Designing a minibinder against a bacterial RHS repeat protein

How does a small protein cover a surface that is both greasy and charged? The site on this bacterial RHS repeat domain-containing protein is built largely from strands, with aromatic and aliphatic side chains lying among charged and polar ones. A binder must shield the nonpolar groups from water without leaving the polar groups buried and unpaired.

The target, possibly one domain of the full protein: MRYGYDGYGDLTAVYGRDGKKLRGFAYRNHIMVEHNQPDGLVSRYEYDRHDTDGKVLKSSNNLGEEWTFDYRKDHTVVTDALGRTEVYGFDENRELIYRIDADGQRSDSERDSYGRITVERDPLGRETRYLYDTEGNVIAITA

The starting design, a 65-residue minibinder: MDEEEILGAFPSPTENSIYLLILEIKDGKPRYKIIRFTKDGVEEIEVDLPSLRDNIKEFLFFYYR

Modelled complex:
């Protein structure tokens, strides 16, 4: 892939190997506010602060999809246009450790001191376990 | 034949940056990678989530915060 930039260094386009534009991006004060695709899908973003410290508060698109974000100390609540919520939980290193979908189905991850996933647990309680050698290579996967 | 597909693009929730989630297929084997674009450059970020949802393009996946 190849990348196009404006005179300020902001990424404005992604091109395929054939030169076709695959993604476009638009900015206000160097903060990305629009993502567009060749099929006509246009996504827009609103921030709680319109500067480099801002976080995405709301995203929407021209298909009528909408998401709002509520950032809490150790989790983020995401609400869609129908009022359905999902929860994303994070550890002290800001790594994802659980997800609760809109039906209340919970999945979990456990991590070692290096942040590497050692256990994944699906909503049915089925576990996948990962072991690592001293070089960080996966040496065992058990389900 | 190697193939690349952009699964999603989204703003970083914690920095003025853009993430591309890319599916790379080499010899029929899928690999996921994230490319992070900042004012300081471009970096490829190792994906440590073995399973990804089809709908993570815009909002559902906060891999780096």
């Amino acid at each position: 892939m190849r990348y196009g930039y404006d005179g300020y260094g902001d990424l404005t386009a992604v091109y395929g190997r054939d030169g076709k534009k695959l993604r476009g991006f638009a900015y206000r004060n160097h903060i990305m506010v629009e993502h567009n695709q060749p099929d006509g899908l246009v996504s827009r973003y609103e921030y709680d602060r319109h500067d480099t410290d801002g976080k995405v508060l709301k995203s929407s698109n021209n298909l009528g999809e909408e998401w709002t974000f509520d950032y809490r100390k150790d989790h983020t609540v995401v609400t869609d246009a129908l009022g359905r919520t999902e929860v994303y939980g994070f550890d002290e290193n800001r790594e994802l450790i659980y997800r609760i979908d809109a039906d209340g189905q919970r999945s979990d991850s456990e991590r070692d001191s290096y942040g590497r996933i050692t256990v994944e647990r699906d909503p049915l309680g089925r576990e996948t376990r990962y072991l690592y050698d001293t070089e960080g290579n996966v040496i065992a996967i058990t389900a | 034949m190697d193939e690349e597909e952009i699964l999603g693009a989204f703003p970083s929730p914690t920095e003025n940056s853009i993430y591309l989630l890319i599916l790379e297929i080499k010899d029929g084997k899928p690999r996921y990678k994230i490319i992070r674009f900042t004012k300081d450059g471009v970096e490829e970020i190792e994906v440590d989530l073995p399973s990804l949802r089809d709908n993570i393009k815009e909002f559902l996946f906060f891999y780096y915060r």

All structures and binding outcomes here are computational estimates, and none has been measured. Each mutant is made from the best design so far and compared with it.

1. What happens when binder phenylalanine 37 changes to methionine? Computed binding goes down sharply. Phe37, on the third strand, rests against target Tyr3 and Leu11, while the mutant cannot be placed reliably on the target. Methionine is also nonpolar, so this patch probably needs the shape of a flat, rigid ring as well as its greasiness.

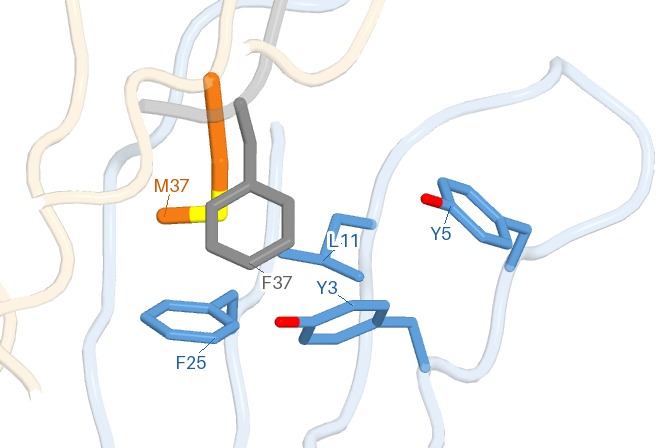
Phenylalanine 37 to methionine, with the old side chain gray, the new one orange, and target Tyr3, Tyr5, Leu11 and Phe25 blue. Throughout, dashed lines are the polar contacts of just the one model drawn; some don't hold up in repeat predictions, and the text doesn't count them.

2. What about two loop substitutions, aspartate 2 to proline and arginine 53 to glutamate? Together they lower computed binding. Binder Asp2 only grazes target Arg17, and binder Arg53 has no lasting partner, yet the mutant yields no dependable model of the complex. Such sparse contacts do not explain the loss.

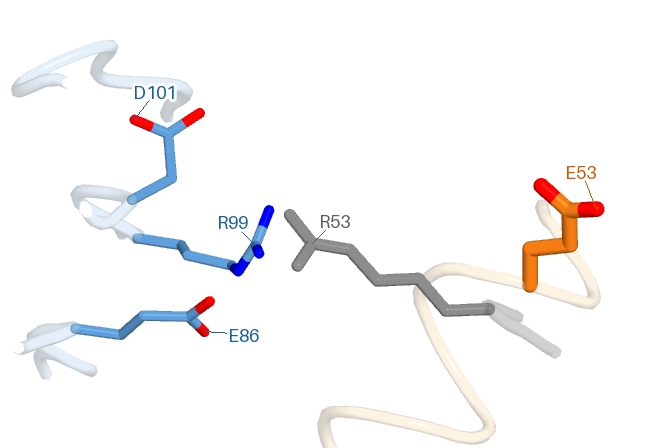
Arginine 53 to glutamate, with target Glu86, Arg99 and Asp101.

3. How does the binder respond to proline 11 to alanine with glutamate 15 to arginine? Computed binding goes down. Pro11, on the first strand, nestles against target Met32, Tyr45 and Val56, whereas binder Glu15 merely brushes target Thr52. Removing the proline ring may leave a nonpolar gap, but the mutant's placement is uncertain and either substitution could be responsible.

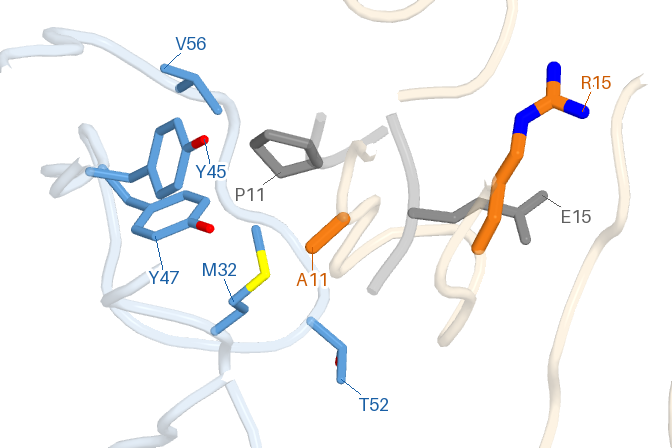
Proline 11 to alanine and glutamate 15 to arginine, with target Met32, Tyr45, Thr52 and Val56.

4. What if two positive charges are reversed, arginine 53 to aspartate and arginine 65 to glutamate? Computed binding falls. Binder Arg65 lies against target Phe90 and Arg94, making hydrogen bonds with the latter through the backbone. Glu65 trades these for a salt bridge to Arg94, the binder shifts, and position 53 stays unengaged. The new charge pair may not repay the lost packing.

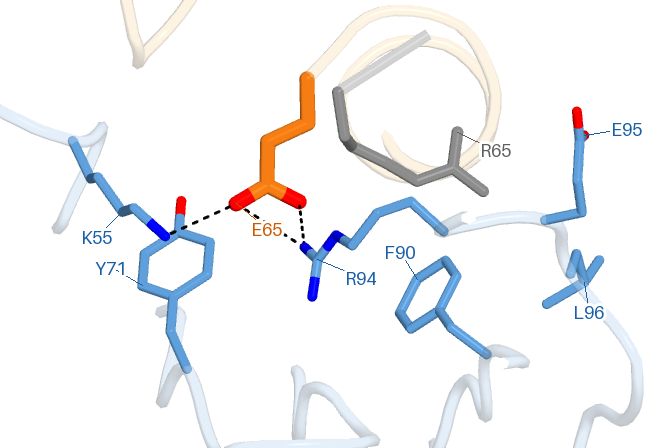
Arginine 65 to glutamate, with target Lys55, Tyr71, Phe90 and Arg94.

5. Where do proline 11 to leucine and phenylalanine 37 to glutamate lead? Computed binding drops steeply. Both original residues cover largely nonpolar patches, and no trustworthy bound arrangement emerges without them. A carboxylate beside target Tyr3 and Leu11 is a plausible culprit, though leucine may also fit poorly.

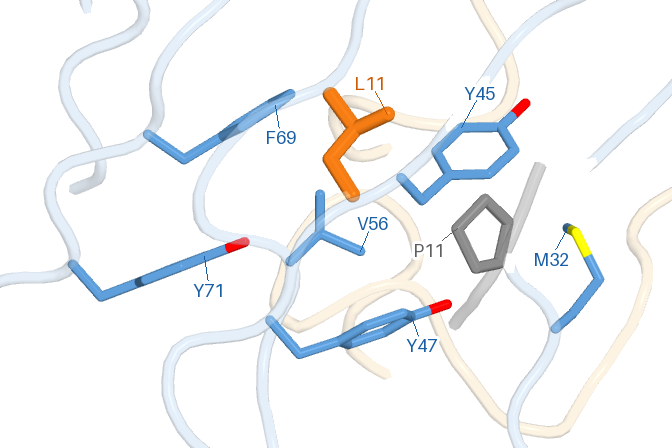
Proline 11 to leucine, overlaid on the earlier design's pose, with target Met32, Tyr45, Tyr47 and Val56.

6. Does one extra methylene matter, as in aspartate 48 to glutamate? Computed binding holds about level, and the substitution is not kept. Binder Asp48 sits in a loop, just within reach of target Ile117, and Glu48 finds no consistent partner. With the charge preserved, there seems little to gain or lose.

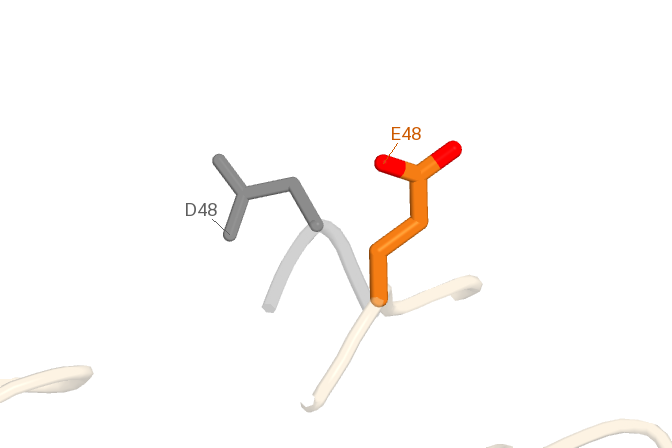
Aspartate 48 to glutamate, with the old binder overlaid on the new pose and no target residue near enough to draw.

7. What comes of swapping helix neighbors, phenylalanine 59 to leucine and leucine 60 to phenylalanine? Computed binding is essentially unchanged, so the starting design stays. Neither original residue engages the target, but Phe60 reaches target Val56 and Phe69. As the binder shifts, its Phe61 gains target Thr76 and Val78 while its Phe62 leaves target Phe90. Gains and losses may cancel.

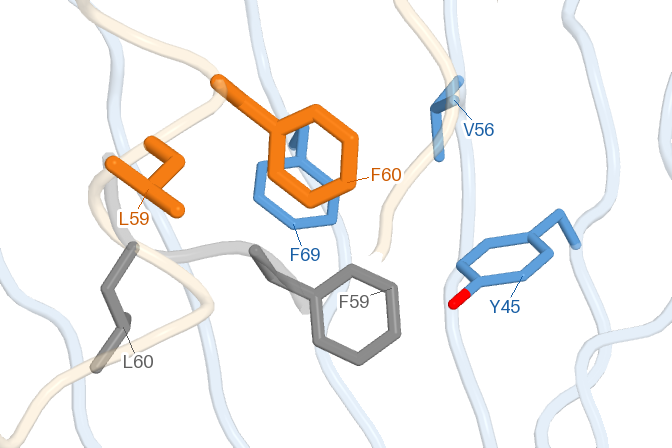
Phenylalanine 59 to leucine and leucine 60 to phenylalanine, overlaid in the new pose, with target Tyr45, Val56 and Phe69.

8. And threonine 14 to lysine, in the loop after the first strand? Computed binding goes up, making this the best design so far. Thr14 skims target Thr52 and Arg94, and Lys14 skims only Thr52. The binder resettles, however, bringing its Pro11 onto target Tyr47 and its Pro13 onto target Ile31 and Tyr47, while some other contacts lapse. The benefit is probably indirect, arising from how the loop sits.

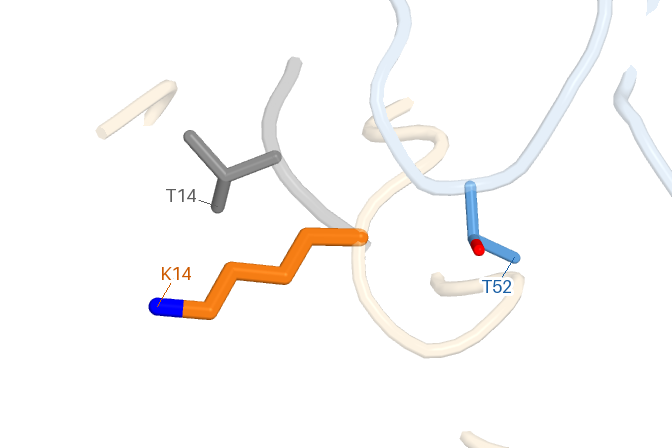
Threonine 14 to lysine, overlaid in the new pose, with target Thr52.

9. With Lys14 carried forward, what do proline 13 to asparagine and tyrosine 63 to phenylalanine do? They bring computed binding down. Binder Pro13 fits against target Ile31, Tyr47, Thr52 and Gly54; in the shifted complex, Asn13 instead hydrogen-bonds to the backbone of target Val56. Neither ring at position 63 holds a contact. Lost packing may outweigh both that bond and a new salt bridge from binder Glu58 to target Arg99.

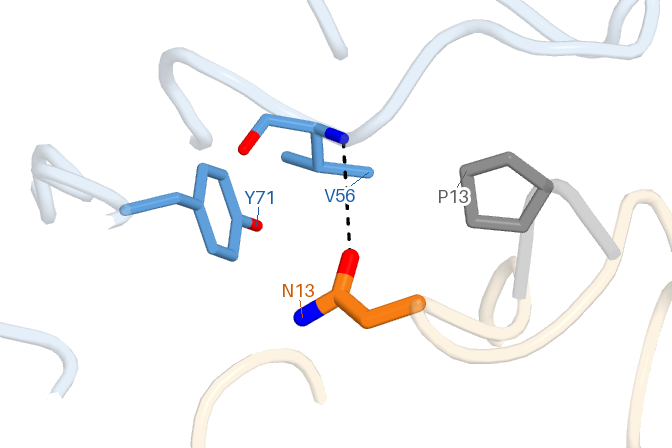
Proline 13 to asparagine, overlaid in the new pose, with target Val56 and Tyr71.

10. What if proline 13 to asparagine comes with lysine 39 to proline? Computed binding goes far down. Asn13 retains most of proline's neighbors, and position 39 stays clear of the target. But the binder moves, its Pro11 leaves target Tyr47, its Asn16 loses a hydrogen bond to the backbone of target His30, and its Lys57 loses a salt bridge to target Glu86. Either substitution could drive this disturbance.

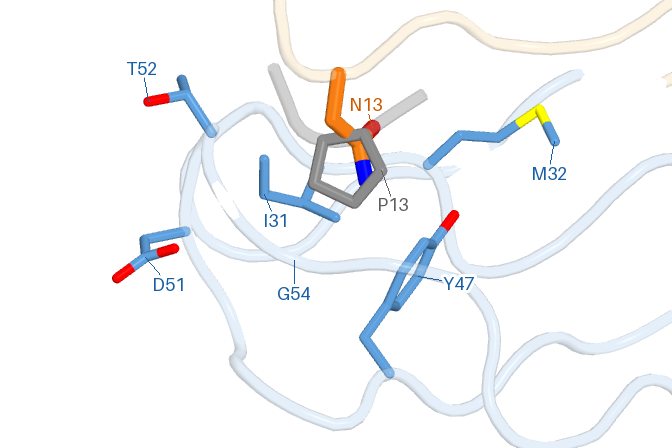
Proline 13 to asparagine, with target Ile31, Tyr47, Thr52 and Gly54.

11. How does proline 13 to asparagine fare alongside tyrosine 64 to leucine? Computed binding declines. Asn13 leaves proline's patch for target Lys55, and Leu64 gives up tyrosine's contact with target Val56. Binder Pro11 again parts from target Tyr47. New packing of binder Phe61 against target Phe69 and Val78 apparently cannot compensate.

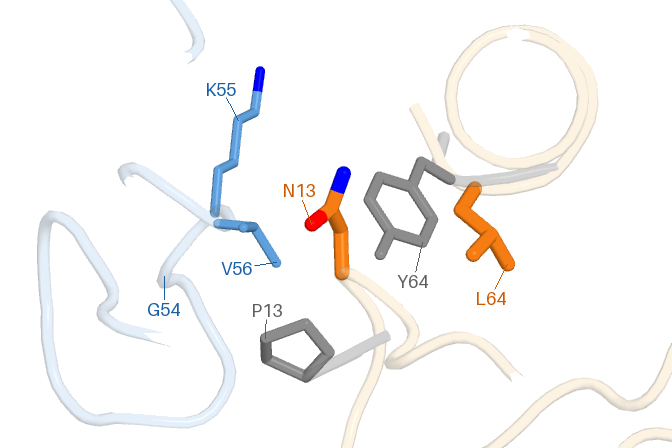
Proline 13 to asparagine and tyrosine 64 to leucine, overlaid in the new pose, with target Gly54, Lys55 and Val56.

12. What follows from proline 13 to alanine with arginine 65 to glutamine? Computed binding rises, and both join Lys14 in the best design so far. Ala13 keeps proline's partners. Binder Arg65 lies near the like charge of target Arg94, whereas neutral Gln65 settles against target Lys55, Val56 and Tyr71 and hydrogen-bonds to the Val56 backbone. The binder shifts, shedding some contacts but bringing its Phe59 onto target Phe90, Glu95 and Leu96. Relief of repulsion may help, though neither substitution is tested alone.

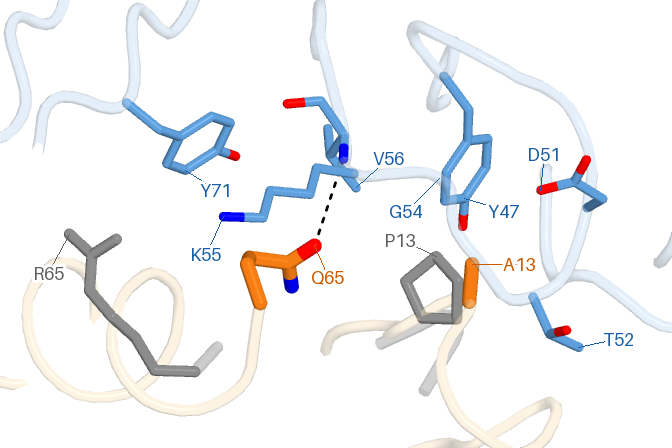
Proline 13 to alanine and arginine 65 to glutamine, with target Tyr47, Thr52, Lys55, Val56 and Tyr71.

13. Does adding a charge, serine 51 to glutamate, make a difference? Computed binding stays about the same, and serine is retained. Neither side chain in this binder loop keeps in touch with the target, so the charge presumably remains in water.

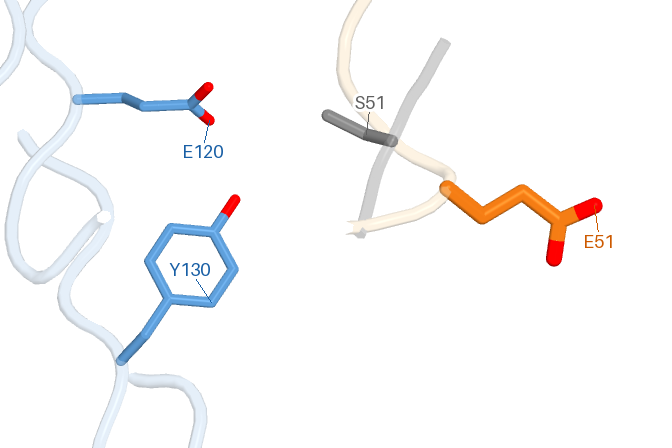
Serine 51 to glutamate, with target Glu120 and Tyr130.

14. What does alanine 13 to asparagine do on its own? It sends computed binding sharply down. Ala13 tucks against target Ile31, Tyr47, Thr52 and Gly54, while Asn13 only grazes target Gly54, Lys55 and Val56. Binder Phe59 also loses target Phe90 and Glu95. A larger, polar amide seems ill suited to this spot, consistent with every earlier mutant carrying it.

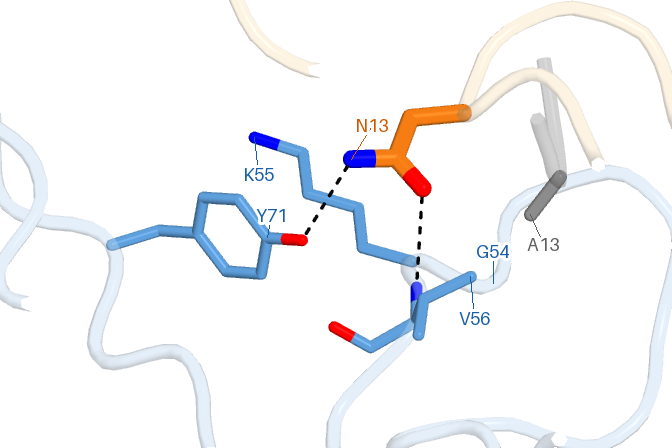
Alanine 13 to asparagine, overlaid in the new pose, with target Gly54, Lys55, Val56 and Tyr71.

15. How about proline 11 to histidine with glutamine 65 to arginine? The fall in computed binding is large. His11 hydrogen-bonds to target Tyr47 and touches Ile31 and Met32, but no longer Tyr45. Binder Ala13 loses target Tyr47 and Thr52, and Arg65 keeps none of glutamine's contacts. The bulkier histidine may displace the loop, but its share of the loss is unknown.

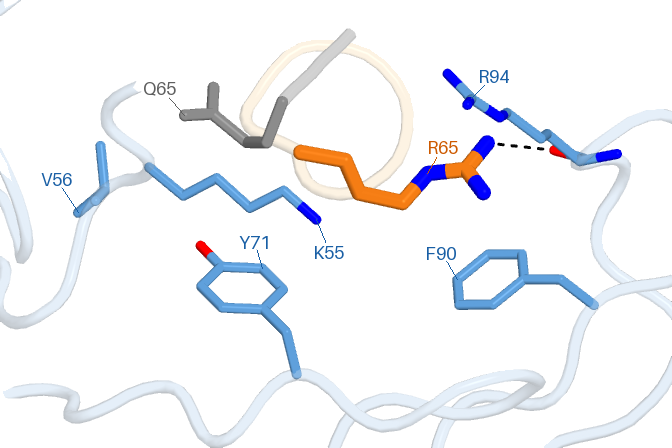
Glutamine 65 to arginine, with target Lys55, Val56, Tyr71, Phe90 and Arg94.

16. And if tyrosine 64 to leucine accompanies glutamine 65 to arginine? Computed binding goes down. Position 64 loses only a glancing contact with target Arg94. Arg65 hydrogen-bonds to target Thr76 and Arg94, but forfeits glutamine's bond to Val56 and sits near the target's positive Lys55. Repulsion may contribute, as may binder Phe59 slipping off target Phe90 and Glu95.

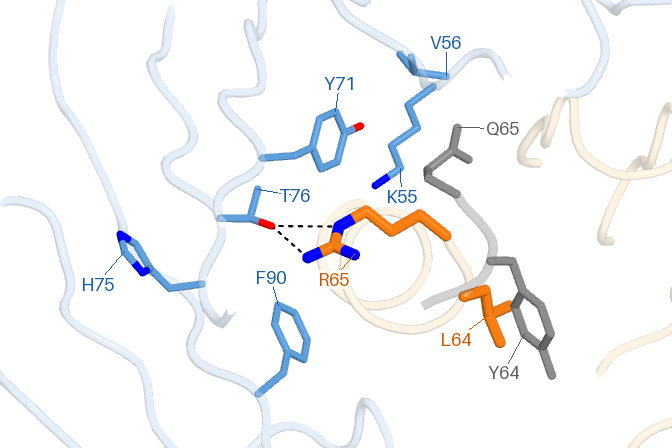
Tyrosine 64 to leucine and glutamine 65 to arginine, with target Lys55, Val56, Tyr71 and Thr76.

The best design overall is mutant 12, which carries threonine 14 to lysine, proline 13 to alanine and arginine 65 to glutamine. Its computed binding is far above that of the start, and its interface is predicted with confidence.

Its sequence: MDEEEILGAFPSAKENSIYLLILEIKDGKPRYKIIRFTKDGVEEIEVDLPSLRDNIKEFLFFYYQ

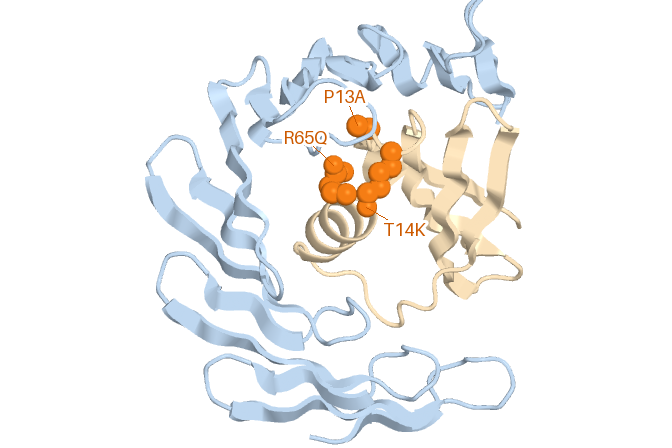
The final complex, with the target pale blue, the binder pale orange and side chains that differ from the start as orange spheres.

So what does this target want? The predictions favor broad nonpolar coverage by the binder's strands: Ile6 against target Met1, Val14 and Leu22, Ala9 and Ile18 around target Phe25, and Pro11 against target Met32, Tyr45 and Tyr47. Binder position 37 appears to need an aromatic ring over target Tyr3 and Leu11. From the helix, Phe59, Phe61 and Phe62 cover the region around target Phe69, Tyr88 and Phe90.

In the binder's loops, the predictions favor a compact nonpolar residue at 13, lysine at 14 and, alongside Ala13, neutral glutamine at 65, which like Asn16 hydrogen-bonds to the target's backbone. They argue most clearly against asparagine at 13 and methionine at 37. Replacing Pro11, or placing a charge at 65 near target Lys55 and Arg94, also looks unfavorable, although that evidence comes only from paired substitutions.